Edits to a minibinder against PTS sugar transporter subunit IIA

The binder, a helical protein of 88 residues, covered a largely hydrophobic surface on PTS sugar transporter subunit IIA from an unclassified Gemella, formed by two helices and the neighbouring strands and loops. All structures and outcomes here were computed by prediction, and none was measured in an experiment.

Target sequence: MIVDILKVNKTENIEGVYREVADYLHTNKILADKCVFFEELKHREELGSIKIYDDVYLPHILSENILKNIILRVDGYREKVLFILIGNADEEVRSKIFRIITKLLDRNFIEELFRYSKQEFEEKIKII

Starting binder: DIVDFFRELKELLRRLARGGGSPEERLPFFFFLIFLNLFWDDFEEYAKENPDDFKELERALKDYKEGRISPEEFARRLFRIFRRVVRQ

Co-folded model of the target and the binder:
């Protein structure tokens, strides 16, 4: 599972963040089709809230359109955005995601995750 | 029917995640919703292979809807069952 950070520039809304993330993931061969990605995110919003606080978004997808499993933190946006993108899940991946989601129940943990350096963020997610 | 049950559970979780309670009270249901959305097929398989655990989940939903357990106790029961699904 990839653990990474993308810094976005001059992005004024969440849809702009989604576009920059889609471009990044497609360029790095993590995402097969950007249009499908936007459709999947729209579907997830309709099924359940991506926004867990006024200042925190947790967009999440399980799909064959995701070529490599990734946890992606977004920096440079006014609100906190953490992507959980899964292309293939076995017991190990399900267990990891469950532990990560359980930690995200703590608002203080969310705030710490967004203060970490890239190295600290990667290490923290990997040891969970 | 297993599929109909999980649809009902998802709809209830959506309402609880967006309800009028504090963020701390709502957040567990949001994360159960995320996990169920991500791993729907695994939940269906688990329920088919573990009928007693599925009955436990059905009882938890019924007890909550009829006011016999609190949202907090419902969340504790869901957490226990969802953890078993991740281990399968």
């Amino acid at each position: 599972m990839i653990v990474d950070i993308l810094k976005v520039n001059k992005t004024e809304n969440i849809e702009g963040v989604y576009r920059e993330v889609a471009d990044y993931l497609h360029t790095n061969k993590i995402l097969a089709d950007k249009c499908v990605f936007f459709e999947e995110l729209k579907h997830r919003e309709e099924l359940g809230s991506i926004k867990i606080y006024d200042d925190v978004y947790l967009p999440h997808i399980l799909s064959e359109n995701i070529l490599k499993n990734i946890i992606l933190r977004v920096d440079g946006y006014r609100e906190k955005v953490l992507f959980i993108l899964i292309g293939n899940a076995d017991e190990e991946v399900r267990s990891k995601i469950f532990r990560i989601i359980t930690k995200l129940l703590d608002r203080n943990f969310i705030e710490e995750l967004f203060r970490y350096s890239k190295q600290e963020f990667e290490e923290k997610i990997k040891i969970i | 029917d297993i599929v109909d049950f999980f649809r009902e559970l998802k709809e209830l979780l959506r309402r609880l995640a967006r309800g009028g309670g504090s963020p701390e009270e709502r957040l567990p249901f949001f994360f159960f919703l995320i996990f169920l959305n991500l791993f729907w097929d695994d939940f269906e398989e688990y329920a088919k292979e573990n009928p007693d655990d599925f009955k436990e989940l059905e009882r938890a939903l019924k007890d909550y809807k009829e006011g016999r357990i609190s949202p907090e106790e419902f969340a504790r029961r869901l957490f226990r069952i969802f953890r078993r699904v991740v281990r399968q």

The binder's second helix ran from target Ile52 and Leu105, past His60, to Arg94, which formed a salt bridge with binder Asp42. Its fourth helix lay against target Phe98. Each candidate was made from the best design so far, called the parent, and compared with it.

1. With L33Q, the binder was predicted to hold the target more firmly, and this candidate became the parent. Leu33, in the second helix, had grazed target Leu47 and Gly48; glutamine also brushed Arg44 and Ser49. A polar amide may have suited this rim better, though contacts also shifted elsewhere, including a new backbone hydrogen bond between binder Val86 and target Arg94.

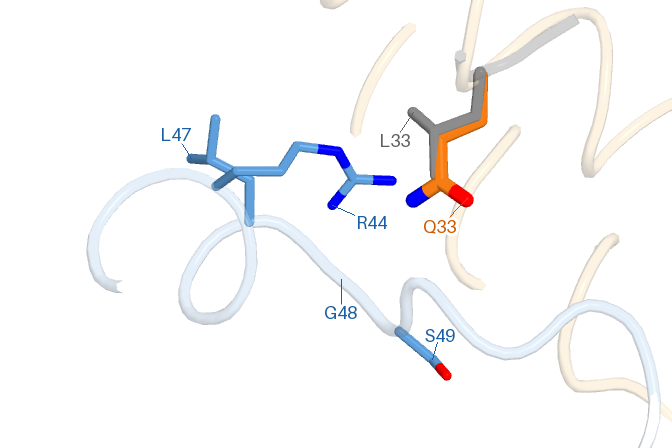
L33Q near target Arg44, Leu47, Gly48 and Ser49, with the old side chain gray, the new one orange and target residues blue. The close-ups each come from a single predicted structure, whose polar contacts are dashed; only those that persist from model to model count as bonds in the text.

2. The candidate carrying F39V underperformed the parent in predicted binding and was dropped. Phe39, in the second helix, had rested against target Leu62, Ala89, Arg94 and Ile97, whereas valine reached only Arg94. The smaller side chain probably left a hydrophobic pocket underfilled.

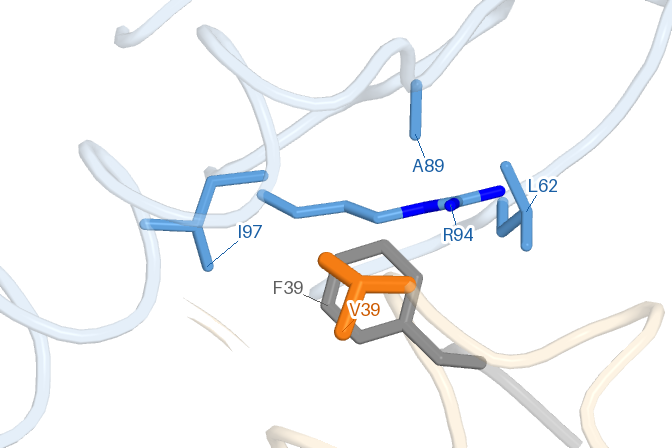
F39V with target Leu62, Ala89, Arg94 and Ile97.

3. The V85D variant was discarded, its predicted binding far weaker. Val85, in the fourth helix, had only skimmed target Arg94, and with aspartate the binder could not be placed reliably. So slight a contact did not explain the loss; the charge may have unsettled the binder itself.

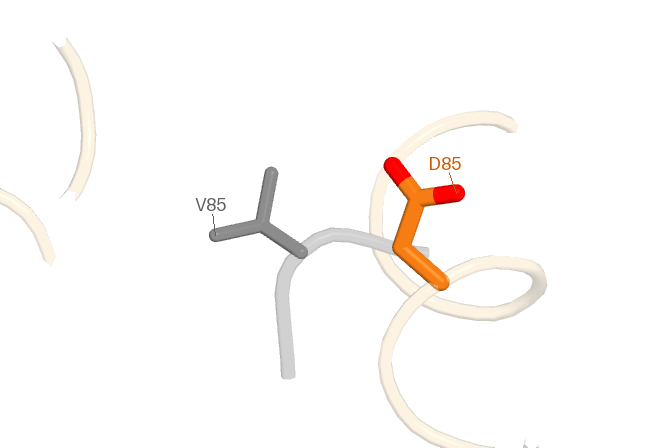
V85D laid onto the parent's pose, with no target residue close enough to draw.

4. With W40R, the modelled grip was about as firm as before, and the parent stayed. Neither tryptophan nor arginine at this second-helix position touched the target consistently, which probably explained the tolerance.

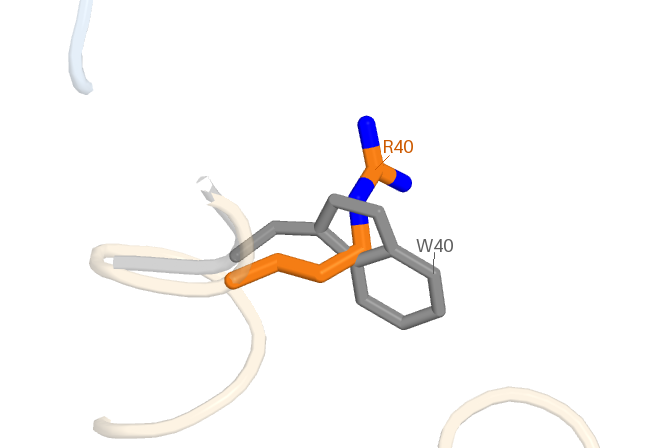
W40R, with no target residue close enough to draw.

5. The candidate carrying F35Y roughly matched the parent in predicted binding and was not adopted. Tyrosine kept this second-helix residue's contact with target Phe98 and added a hydrogen bond to the backbone of Arg94. The bond may only have repaid the cost of taking a hydroxyl out of water.

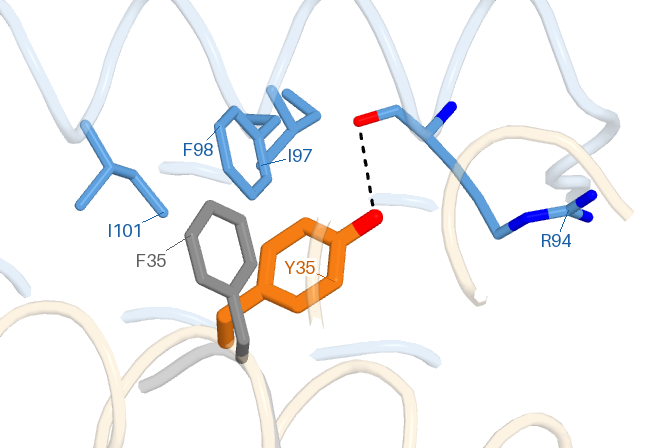
F35Y with target Arg94, Ile97, Phe98 and Ile101.

6. The variant combining L38V and V86A was dropped, with weaker predicted binding. In the second helix, Val38 kept target His60 and Leu62 but lost Ile61. In the fourth, Ala86 kept target Phe98 and made a backbone hydrogen bond with Ser95, but gave up Arg94. Both edits removed hydrophobic bulk, and their effects could not be separated.

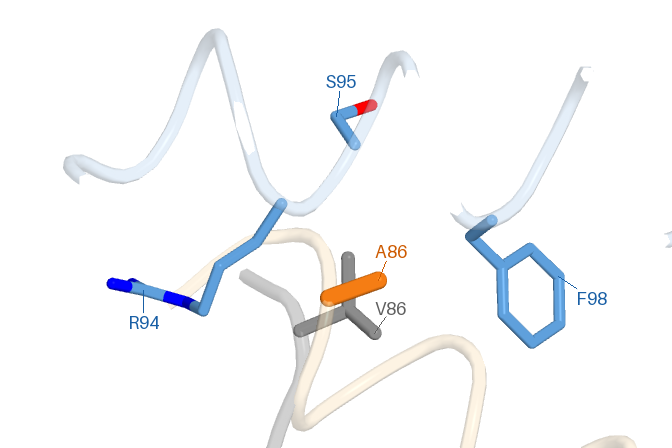
V86A with target Arg94, Ser95 and Phe98.

7. With R87K, the binder was expected to hold the target about as firmly, so the parent remained. Arg87, in the fourth helix, had brushed target Glu91 and Arg94, and lysine brushed only Glu91. The edit conserved the charge at a marginal contact.

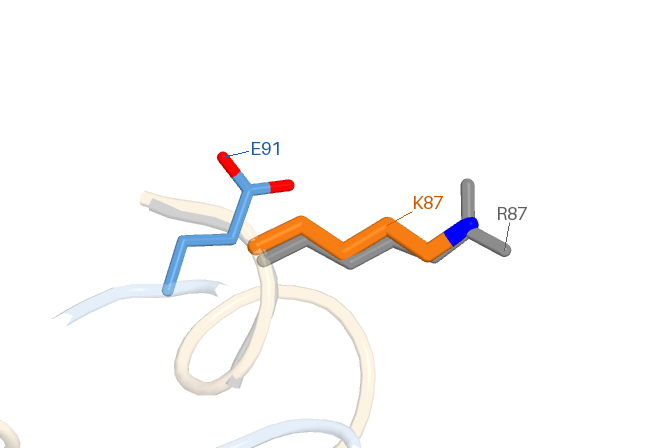
R87K with target Glu91.

8. The candidate carrying D41P outperformed the parent in predicted binding and replaced it. Asp41, in the second helix, had made no lasting contact, but proline settled against target Leu62, which binder Leu38 and Phe39 no longer touched. Its compact, nonpolar ring plausibly suited the leucine, and its rigidity may also have helped.

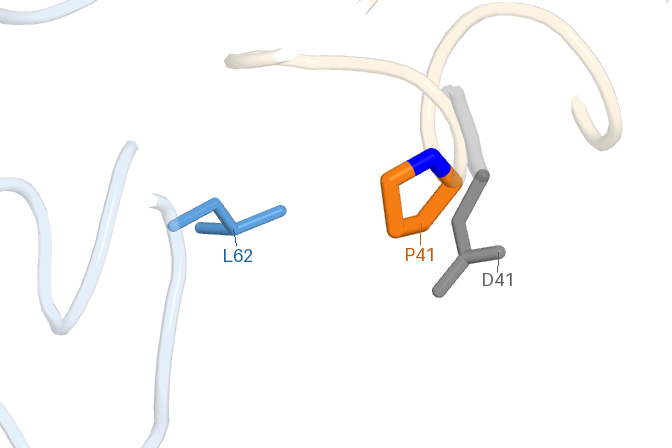
D41P with target Leu62.

9. The R87K variant, now made from the new parent, brought neither gain nor loss in predicted binding and was set aside. Lysine, like arginine, only grazed target Glu91 and Arg94, again suggesting that either basic residue would serve.

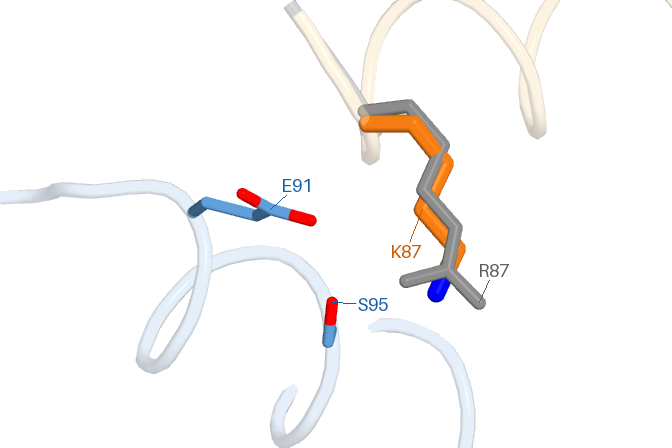
R87K with target Glu91 and Ser95.

10. With L38Q, the binder was predicted to hold the target far less firmly, and the edit was rejected. Leu38 had nestled against target His60 and Ile61; glutamine merely skimmed Arg44, His60 and Leu62, and the binder shifted position. A polar amide probably fitted poorly against this largely hydrophobic strand.

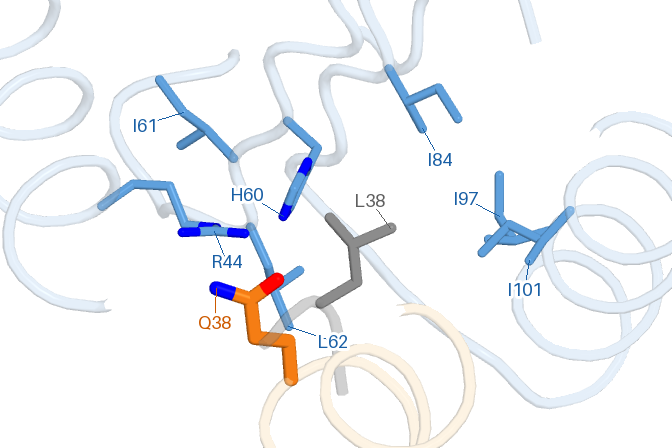
L38Q with target residues including Arg44, His60, Ile61 and Leu62.

11. The candidate carrying P41Y fell below the parent in predicted binding and was dropped. Tyrosine lost proline's contact with target Leu62 and found no stable replacement, although binder Leu38 regained that leucine. The position seemed to reward proline's shape over a larger ring.

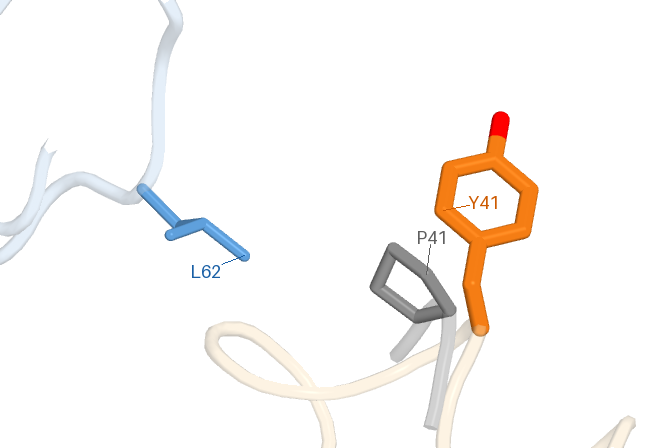
P41Y with target Leu62.

12. The Q88L variant was discarded, with much poorer predicted binding. Gln88, the binder's last residue, had made a backbone hydrogen bond with target Arg94; leucine lay instead against Ser95, Phe98 and Arg99. Binder Val85 and Val86 also lost their backbone bonds with Arg94, and Pro41 left target Leu62. The new hydrophobic contacts may have pulled the tail out of place.

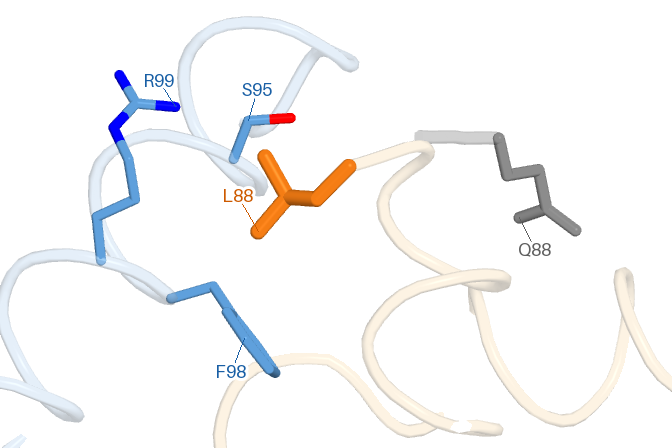
Q88L with target Ser95, Phe98 and Arg99, the old binder laid onto the new pose.

13. With F39L, the modelled hold was far weaker, and the parent was kept. Like valine earlier, leucine retained target Arg94 but lost Ala89 and Ile97. The backbone bonds between the binder's tail and Arg94 disappeared too. Hydrophobicity alone was apparently insufficient without the reach of the aromatic ring.

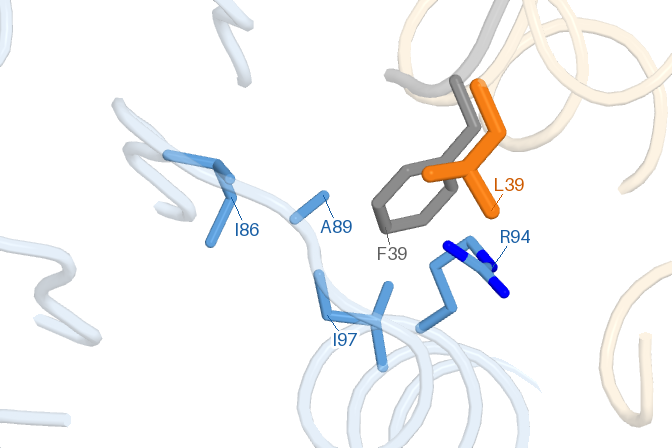
F39L with target Ile86, Ala89, Arg94 and Ile97.

14. The candidate carrying Q88H was about level with the parent in predicted binding and was not retained. Histidine only brushed target Arg94, without glutamine's backbone hydrogen bond. That bond therefore seemed dispensable, and leucine's penalty more likely came from the wider rearrangement.

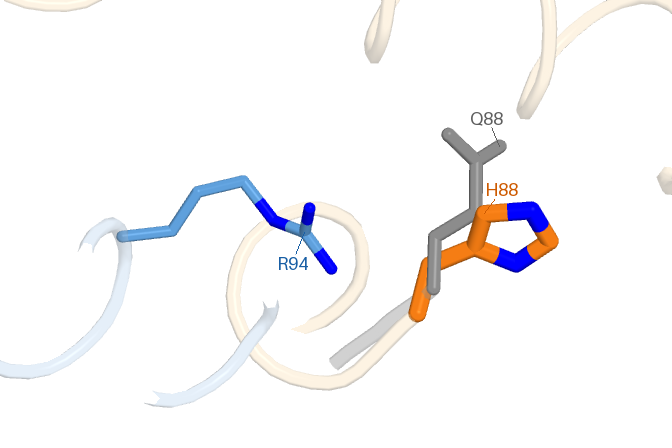
Q88H with target Arg94.

15. The variant combining I34V and F35L became the parent, with stronger predicted binding. In the second helix, Val34 kept isoleucine's contacts with target His60 and Ile101, and Leu35 kept phenylalanine's with Phe98. Binder Phe30 gained target Leu58, while binder Leu27 lost target Leu105. Smaller side chains may have let the helix seat better, but neither edit was tested alone.

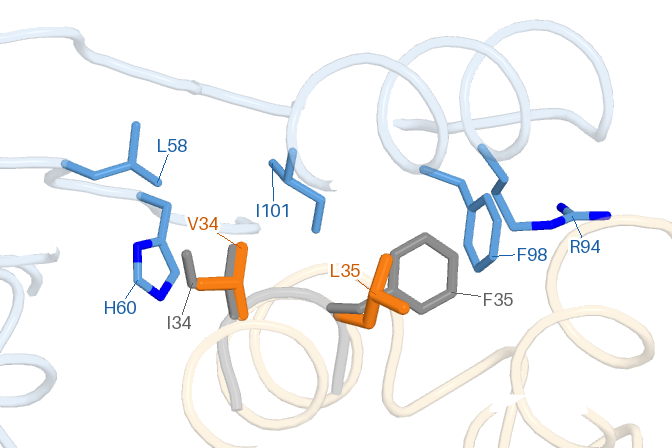
I34V and F35L with target Leu58, His60, Arg94, Phe98 and Ile101.

16. With V86Y, the binder was computed to hold the target much less firmly, and the edit was dropped. Tyrosine still met target Arg94 and Phe98, but lost valine's contact with Ser95 and its backbone bond with Arg94. Binder Pro41 also left target Leu62, suggesting that the bulky ring disturbed the surrounding fit.

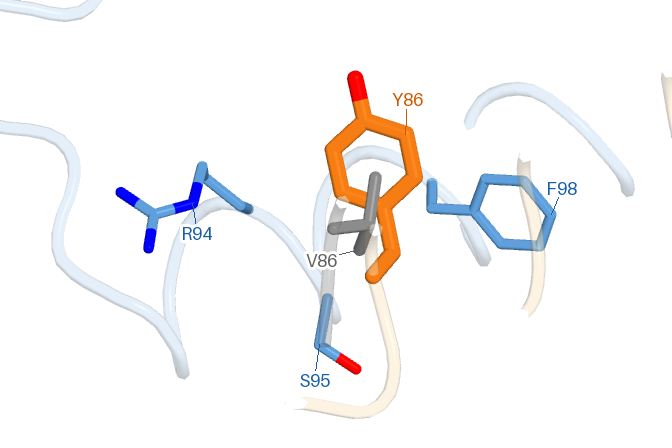
V86Y with target Arg94, Ser95 and Phe98.

17. The candidate carrying V85Q fell far short of the parent in predicted binding and was rejected. Valine's faint contact with target Arg94 vanished, and binder Leu38 and Pro41 lost target Ile86 and Leu62, respectively. Since both polar replacements fared badly, Val85 may have supported the binder's own packing.

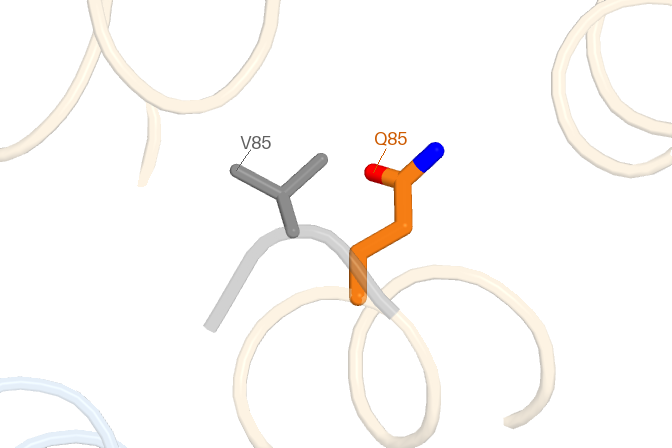
V85Q, with no target residue close enough to draw.

The best design was candidate 15, carrying L33Q, I34V, F35L and D41P. Its predicted binding was far better than that of the starting binder, and its interface was modelled with confidence.

Final binder: DIVDFFRELKELLRRLARGGGSPEERLPFFFFQVLLNLFWPDFEEYAKENPDDFKELERALKDYKEGRISPEEFARRLFRIFRRVVRQ

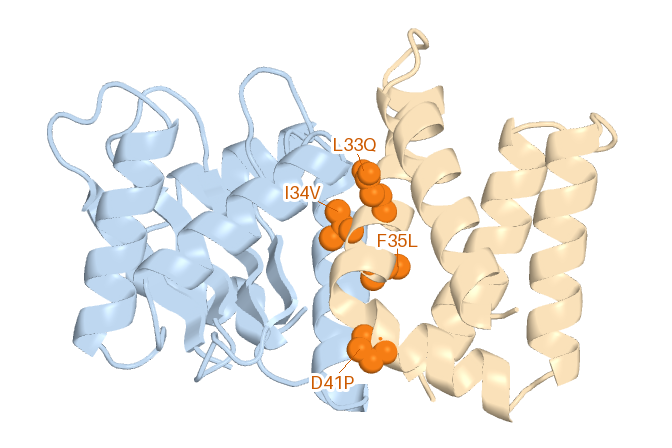
The final complex, with the target pale blue, the binder pale orange and side chains that differ from the start as orange spheres.

The predictions favored a hydrophobic second helix with closely fitted side chains: Phe39 against target Ala89, Arg94 and Ile97, Leu38 against His60 and Ile61, and Pro41 against Leu62. They also favored the smaller Val34 and Leu35 as a pair, and polar Gln33 at the rim. In the tail, they preferred valine at 85 and 86, the latter lying against target Arg94, Ser95 and Phe98, and a polar residue at 88. Binder Phe30, Phe31 and the Asp42 salt bridge also formed part of the interface but were never varied, while positions 40 and 87 tolerated the edits tried. The edits to avoid, by these predictions, were smaller aliphatic residues at 39, polar ones at 38 or 85, tyrosine at 41 or 86, and leucine at 88.